# Binder design against a Vibrio harveyi group DUF6701 domain

The binder covered a strand near the C-terminus of the target, a DUF6701 domain-containing protein from the Vibrio harveyi group, along with the loops at either end of that strand. The surface mixed hydrophobic side chains with charged ones. All structures and outcomes here were computed, and none was measured by experiment.

Target sequence: DEVNFFDDSEVLTKQPDIRFGRLNFQDVGGNQGMVIKVPLDVEIWQNGRFTTNFDDSSTTANGEYYFSTPIWSHAPANNALLSGLGTMSIGRITDIVASQIDSAREQIQFHLDLDGSGNRIPWLKYDWDNTTSEEENPPVTVTFGIHRGNDRIIYRGEPNMLGLN

Starting binder, 86 residues: SLSELEGEDQNGNTRTVIIDSDLGPDDRIVEIEIYLMDDNELDVFIEVRSGDEYINYFGTIPVTIDSVSLLSPEEVQEIVEEVLNQ

In the starting model, the binder's first and third strands hydrogen-bonded to the backbone of the target's Asp151–Gly157 segment. Each candidate added several mutations to the running best, initially this design, so no outcome isolated a single mutation.

## The paired strands and the loops beside them

Asp9Val/Val30Leu/Val76Phe seemed, in the prediction, to hurt binding badly. Binder Asp9 had lain against target Ile153, Val30 had paired with the backbone of target Gly157, and helix residue Val76 had rested on target Tyr155. No reliable complex emerged. The larger side chains at 30 and 76 may have crowded the strand pairing.

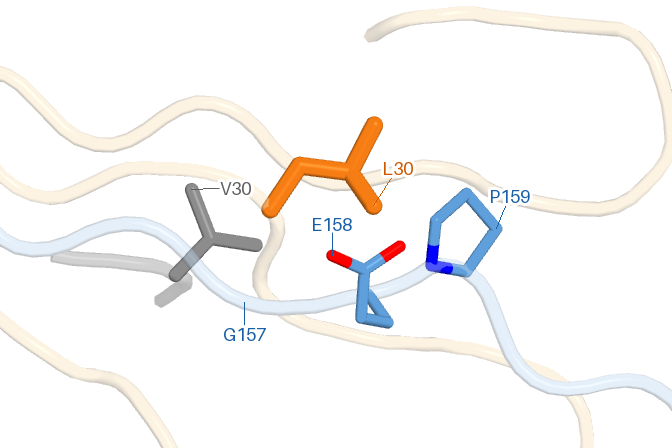
Val30Leu near target Gly157, Glu158 and Pro159, with the old side chain gray, the new one orange and target residues blue. These views use one predicted model apiece and draw its polar contacts as dashes; a bond that most other predictions lack is treated as absent in the text.

Benchmarked against the running best, Glu33Arg/Ile34Ala/Ile55Val ranked lower for predicted binding. Binder Ala34 kept the backbone bond to target Ile153 but lost the hydrophobic packing against it. Arg33 still touched target Ile154 but brought positive charge close to target Arg156. Either could have contributed, and the binder shifted. Position 55 made no lasting contact with either side chain.

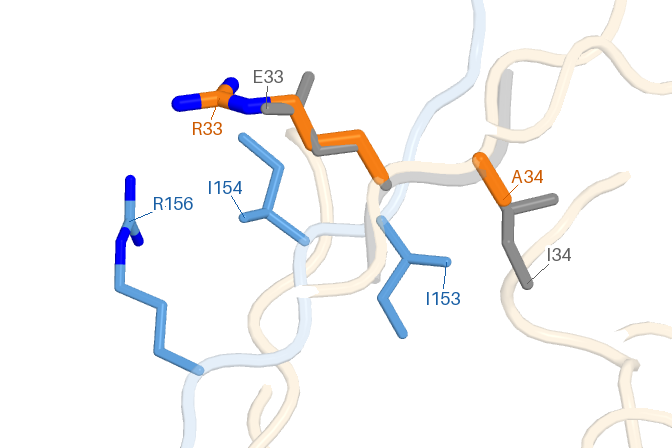
Ile34Ala and Glu33Arg beside target Ile153, Ile154 and Arg156, with the old binder overlaid on the new pose.

The affinity prediction for Gln10Trp/Ile32Val/Ser67Phe was a steep decline from the running best. Binder Gln10 and Ser67 had both hydrogen-bonded to target Asp151, while Ile32 had paired with and leaned on target Tyr155. The variant could not be placed with confidence. Bulky aromatics plausibly suited that polar spot poorly.

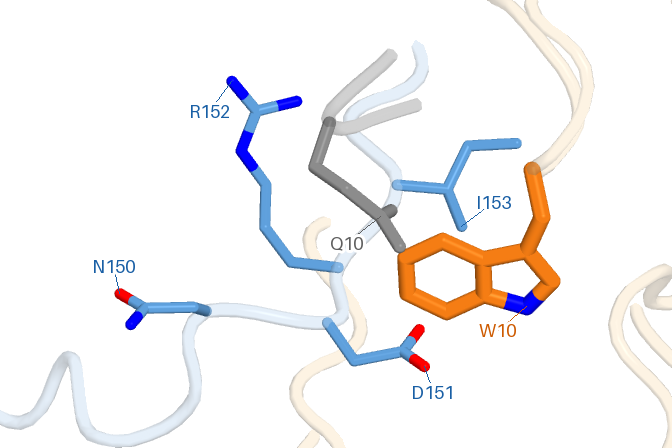
Gln10Trp by target Asn150, Asp151 and Arg152, overlaid on the earlier pose.

Glu33Arg/Ile34Tyr/Arg49Phe was predicted to be detrimental to binding. Binder Tyr34 kept its hold on target Ile153 and also reached Tyr155, and Phe49 settled on target Pro159, which Arg49 had only grazed. These gains did not explain the decline. Arg33 again lay on target Ile154, and a positive charge may have been unwelcome in this arginine-rich area.

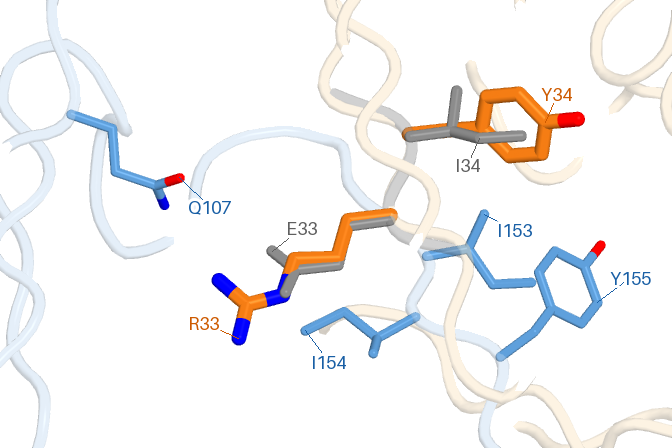
Ile34Tyr and Glu33Arg among target Gln107, Ile153, Ile154 and Tyr155, with the old binder overlaid on the new pose.

## The edges of the interface

Phe45Leu/Glu53Tyr/Val68Trp seemed to help predicted binding greatly and became the running best. Binder Leu45 preserved the contact with target Ile146, and Tyr53 reached target Lys37, where glutamate had found no stable partner. Loop residue Trp68 lay on target Asp151, although valine had also touched Arg152 and Ile153. Elsewhere, binder Asp27 gained a salt bridge to target Arg92 and Glu31 met target Arg156, while the first strand lost some contacts. The gain may have come from this broader rearrangement.

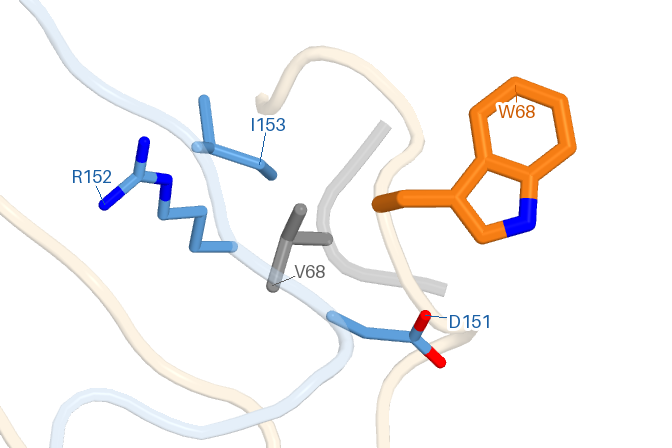
Val68Trp beside target Asp151, Arg152 and Ile153, with the old binder overlaid on the new pose.

Set against that design, Leu5Trp/Pro25Met/Tyr53Thr ranked higher for predicted binding and was carried forward. Binder Trp5 covered target Tyr155, Arg156 and Gly157 as leucine had, with a broader surface. Pro25 had touched target Phe54, and the longer, flexible Met25 reached Thr52 and Arg92 as well. Thr53 still met target Lys37, suggesting that this contact needed no ring. Binder Glu8 also regained its backbone bond to target Ile154.

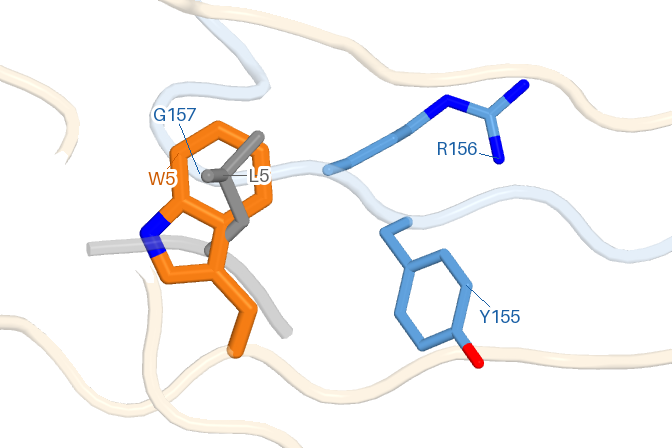
Leu5Trp against target Tyr155, Arg156 and Gly157.

## The binder's first strand and the surrounding contacts

For Gly7Ile/Asp9Thr/Glu33Ser, predicted affinity fell far below the running best. Binder Gly7 had sat just clear of target Ile153–Tyr155, and Asp9 had touched Ile153. Glu33 now formed a salt bridge with target Arg148, which serine could not replace. With no dependable model of the variant, crowding at position 7 and the lost charge both remained possible causes.

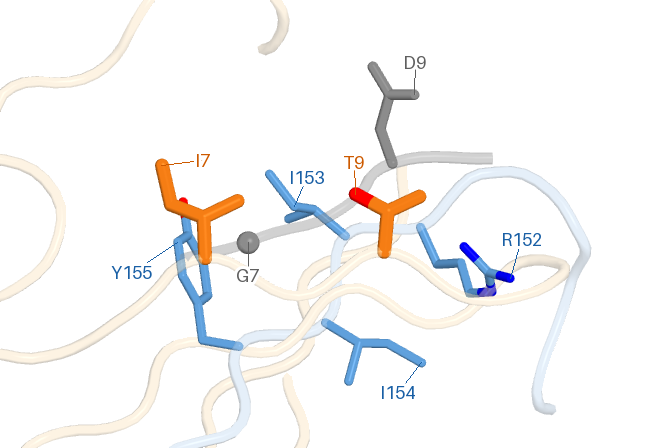
Gly7Ile and Asp9Thr along target Arg152 to Tyr155, overlaid on the earlier pose.

Gly7Ile/Arg49Val/Asn85Thr was expected to be strongly detrimental to binding. Binder Ile7 pressed on target Tyr155, but the binder moved, Trp5 lost that tyrosine and Glu8 lost its backbone bond to target Ile154. Positions 49 and 85 had only marginal contacts to begin with. The branched side chain at 7 may have wedged the strands apart.

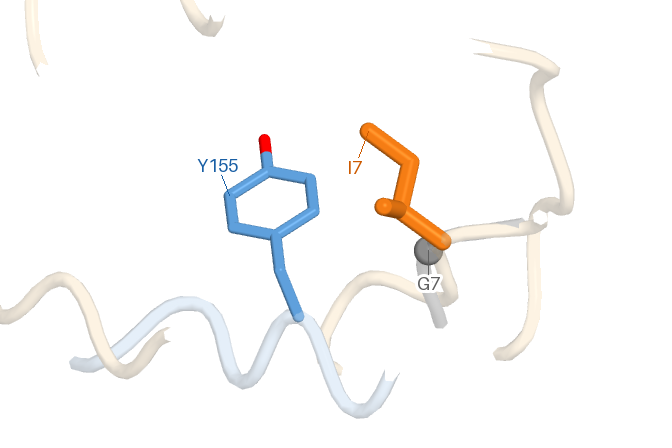
Gly7Ile beside target Tyr155, with the old binder overlaid on the new pose.

Gln10Tyr/Asp27Gln/Trp68Tyr appeared to do severe harm to modelled binding. In the running best, binder Gln10 and Trp68 both hydrogen-bonded to target Asp151, and Asp27 paired with target Arg92. The variant yielded no trustworthy pose. Neutralizing position 27 removed a charge partner, and a rigid ring at 10 may again have fitted worse than glutamine.

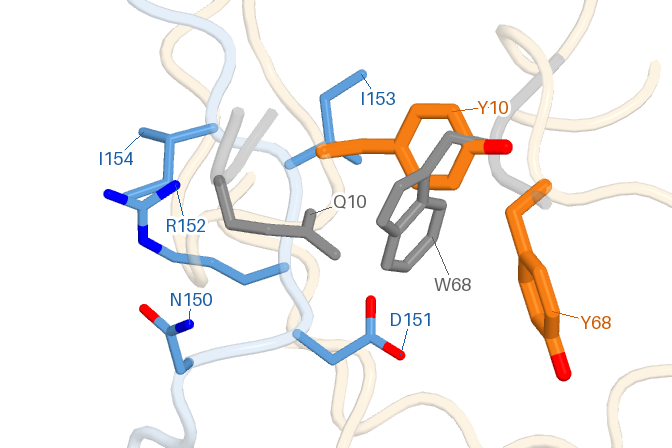
Gln10Tyr and Trp68Tyr around target Asn150 to Ile154, overlaid on the earlier pose.

Compared with the running best, Tyr35Phe/Leu36Arg/Glu47Gln ranked lower for predicted binding. Binder Phe35 stayed on target Arg148 and Arg152 but traded Gly149 for Ile146. Arg36 kept leucine's contacts with target Asp151 and added a salt bridge, while position 47 remained out of contact. The contacts offered no clear reason for the decline.

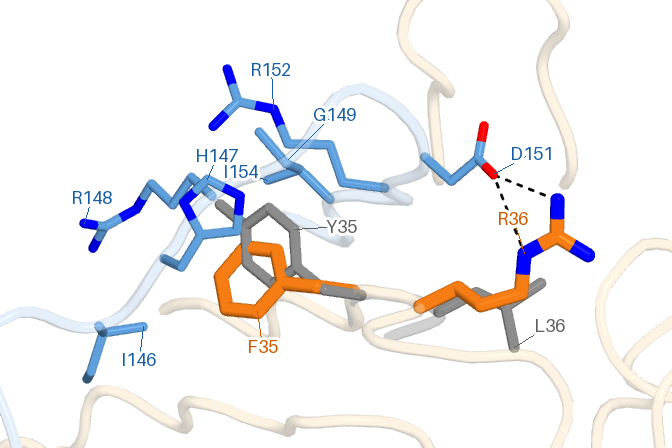
Tyr35Phe and Leu36Arg by target Ile146, Arg148, Gly149, Asp151 and Arg152.

Gly7Ser/Arg28Tyr/Leu36Phe brought a large drop in computed affinity. Binder Arg28 had formed a salt bridge with target Glu158, and Leu36 had lain against target Asp151. No binding mode was confidently predicted. The lost charge pair, or added bulk at 7 or 36, could have been responsible.

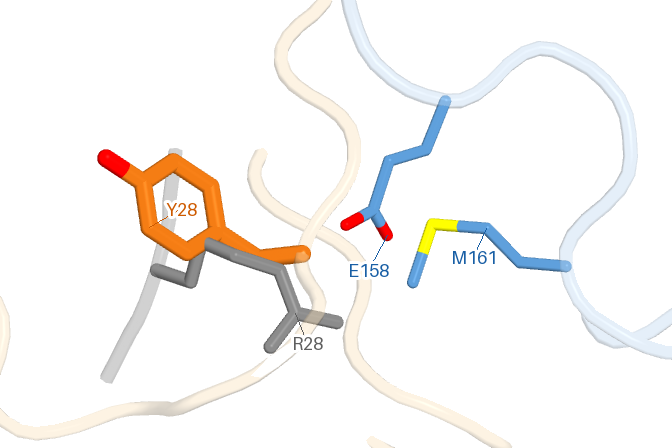
Arg28Tyr near target Glu158 and Met161, overlaid on the earlier pose.

## The outer strand and the central sheet

Glu8Asp/Tyr54Glu/Phe58Asp was likely, by the prediction, to be very damaging to binding. Binder Phe58, on the fifth strand, had bonded to the backbone of target Asp27 and rested on Val28, Thr143 and Ile146. Binder Glu8 had paired with target Ile154, and Tyr54 had only brushed target Lys37. The variant's placement was uncertain, but a carboxylate would be a poor match for the largely nonpolar patch under Phe58.

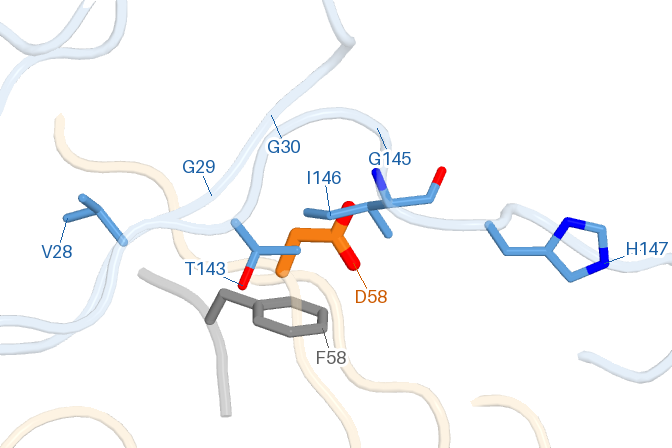
Phe58Asp near target Val28, Thr143 and Ile146, overlaid on the earlier pose.

Gly7Ala/Glu31Asp/Leu84Ser seemed to weaken predicted binding sharply. Binder Glu31 had lain across target Ile154 and formed a salt bridge with Arg156, which the shorter Asp31 scarcely reached. Ala7 made only faint contact, and Ser84 kept the backbone bond to target Gln26. Binder Val30 lost its pairing with target Gly157. Reach, as well as charge, probably mattered at 31, though Ala7 may have shared the blame.

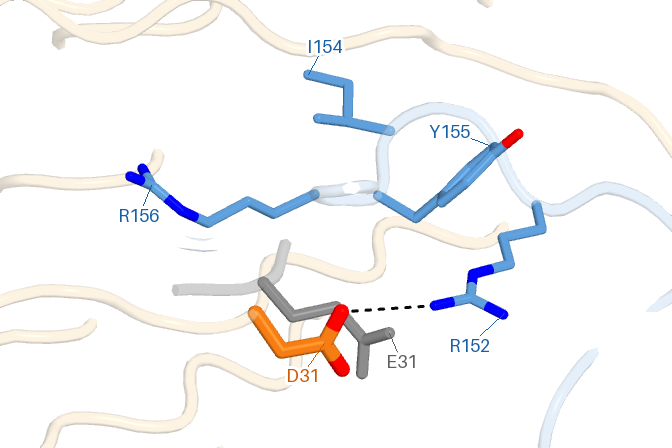
Glu31Asp beside target Ile154 and Arg156.

Benchmarked against the running best, Asp9Asn/Val17Asn/Arg28Ala ranked far lower for predicted binding. Binder Asp9 had touched target Ile153, Val17 had packed against target Tyr155, and Arg28 had paired with target Glu158. No convincing complex was obtained. A polar amide beside the tyrosine ring and the loss of the salt bridge were both plausible costs.

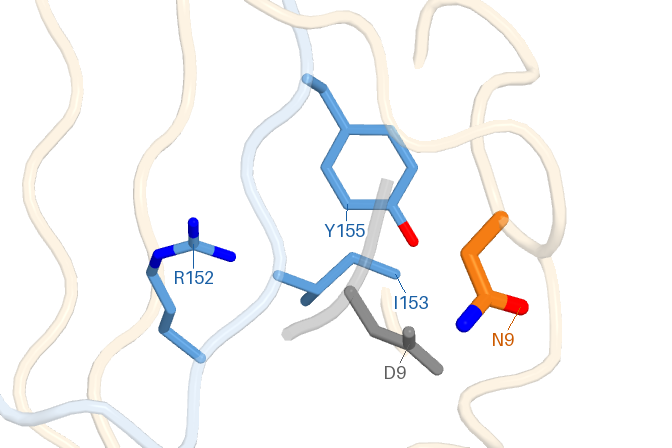
Asp9Asn near target Arg152, Ile153 and Tyr155, overlaid on the earlier pose.

## The termini and the loop contacts

The affinity prediction for Trp5Tyr/Met37Asn/Gln86Lys showed a decline from the running best. Binder Tyr5 touched the same target residues as tryptophan, but Asn37 lost methionine's contact with target His147. At the C-terminus, Lys86 left target Asp27 and hydrogen-bonded to Asn24 and the backbones of Phe25 and Pro139. Such exposed bonds compete with water and may not have repaid the lost packing.

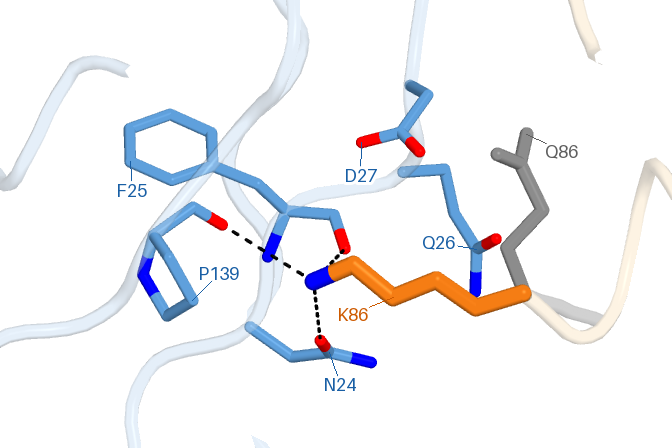
Gln86Lys among target Asn24, Phe25, Gln26, Asp27 and Pro139.

Tyr35His/Leu36Met/Tyr54Trp was expected to be highly detrimental to binding. Binder His35 stayed on target Arg148 and Arg152 and hydrogen-bonded to the Gly149 backbone. Met36 kept the backbone bond to target Asp151 but no longer packed against it, and Trp54 remained barely within reach of target Lys37. Binder Gln10 lost its pairing with target Arg152, suggesting that this end of the sheet had loosened.

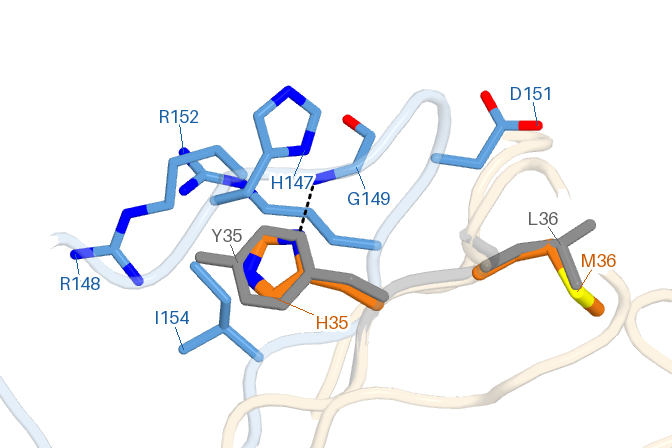
Tyr35His and Leu36Met beside target Arg148, Gly149, Asp151 and Arg152.

Trp5Leu/Met25Pro/Trp68Val seemed to hurt modelled binding. All three mutations restored starting residues. Binder Leu5 and Val68 touched the same target residues as the tryptophans, with less surface to offer. Pro25 kept target Phe54 and met Ile90 but gave up Thr52 and Arg92. At least one of the larger side chains therefore appeared to be useful.

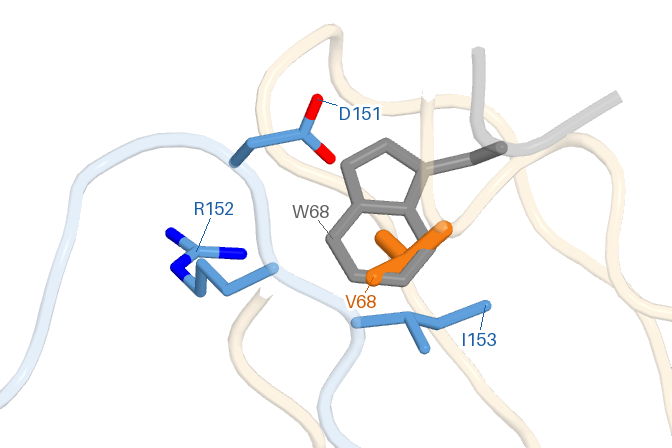
Trp68Val beside target Asp151, Arg152 and Ile153.

## What this target wants

The best design overall carried Leu5Trp/Pro25Met/Phe45Leu/Glu53Thr/Val68Trp and was predicted to bind far better than the start, with a confidently modelled interface.

Final binder: SLSEWEGEDQNGNTRTVIIDSDLGMDDRIVEIEIYLMDDNELDVLIEVRSGDTYINYFGTIPVTIDSWSLLSPEEVQEIVEEVLNQ

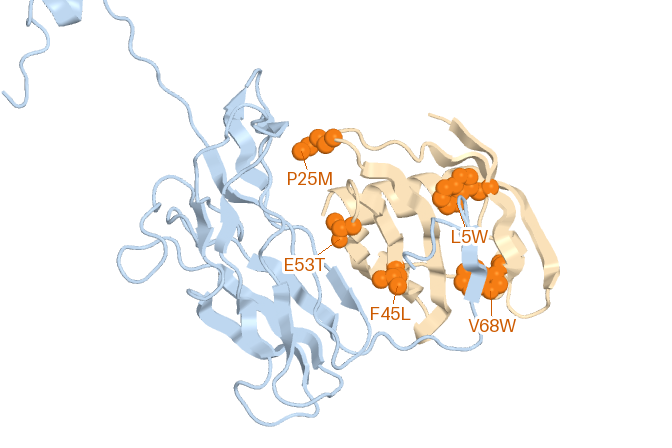
The final complex, with the target pale blue, the binder pale orange and side chains that differ from the start as orange spheres.

The predictions favored intact backbone pairing with target Asp151–Gly157, through binder positions 8, 10, 30, 32, 34 and 36, and with target Asp27 and Gly29, through binder positions 58 and 56. They favored hydrophobic cover for target Tyr155 from binder Trp5, Val17, Ile32 and Val76, and for target Ile146 from binder Leu45 and Phe58. At the edges, the preferred set included binder Met25 on target Phe54, Met37 on target His147 and Trp68 on target Asp151–Ile153.

Charge was best matched by binder Asp27 facing target Arg92, full-length glutamates at 31 and 33 facing target Arg156 and Arg148, and binder Arg28 facing target Glu158. Near target Asp151, the predictions favored keeping binder Gln10, Tyr35 and Leu36.

Although the mutations were always tested in groups, the predictions argued against any side chain at binder Gly7, aromatics at 10, arginine at 33, removal of the matched charges, and polar replacements at 17 or 58. An extra hydrogen bond or salt bridge did not by itself assure better predicted binding.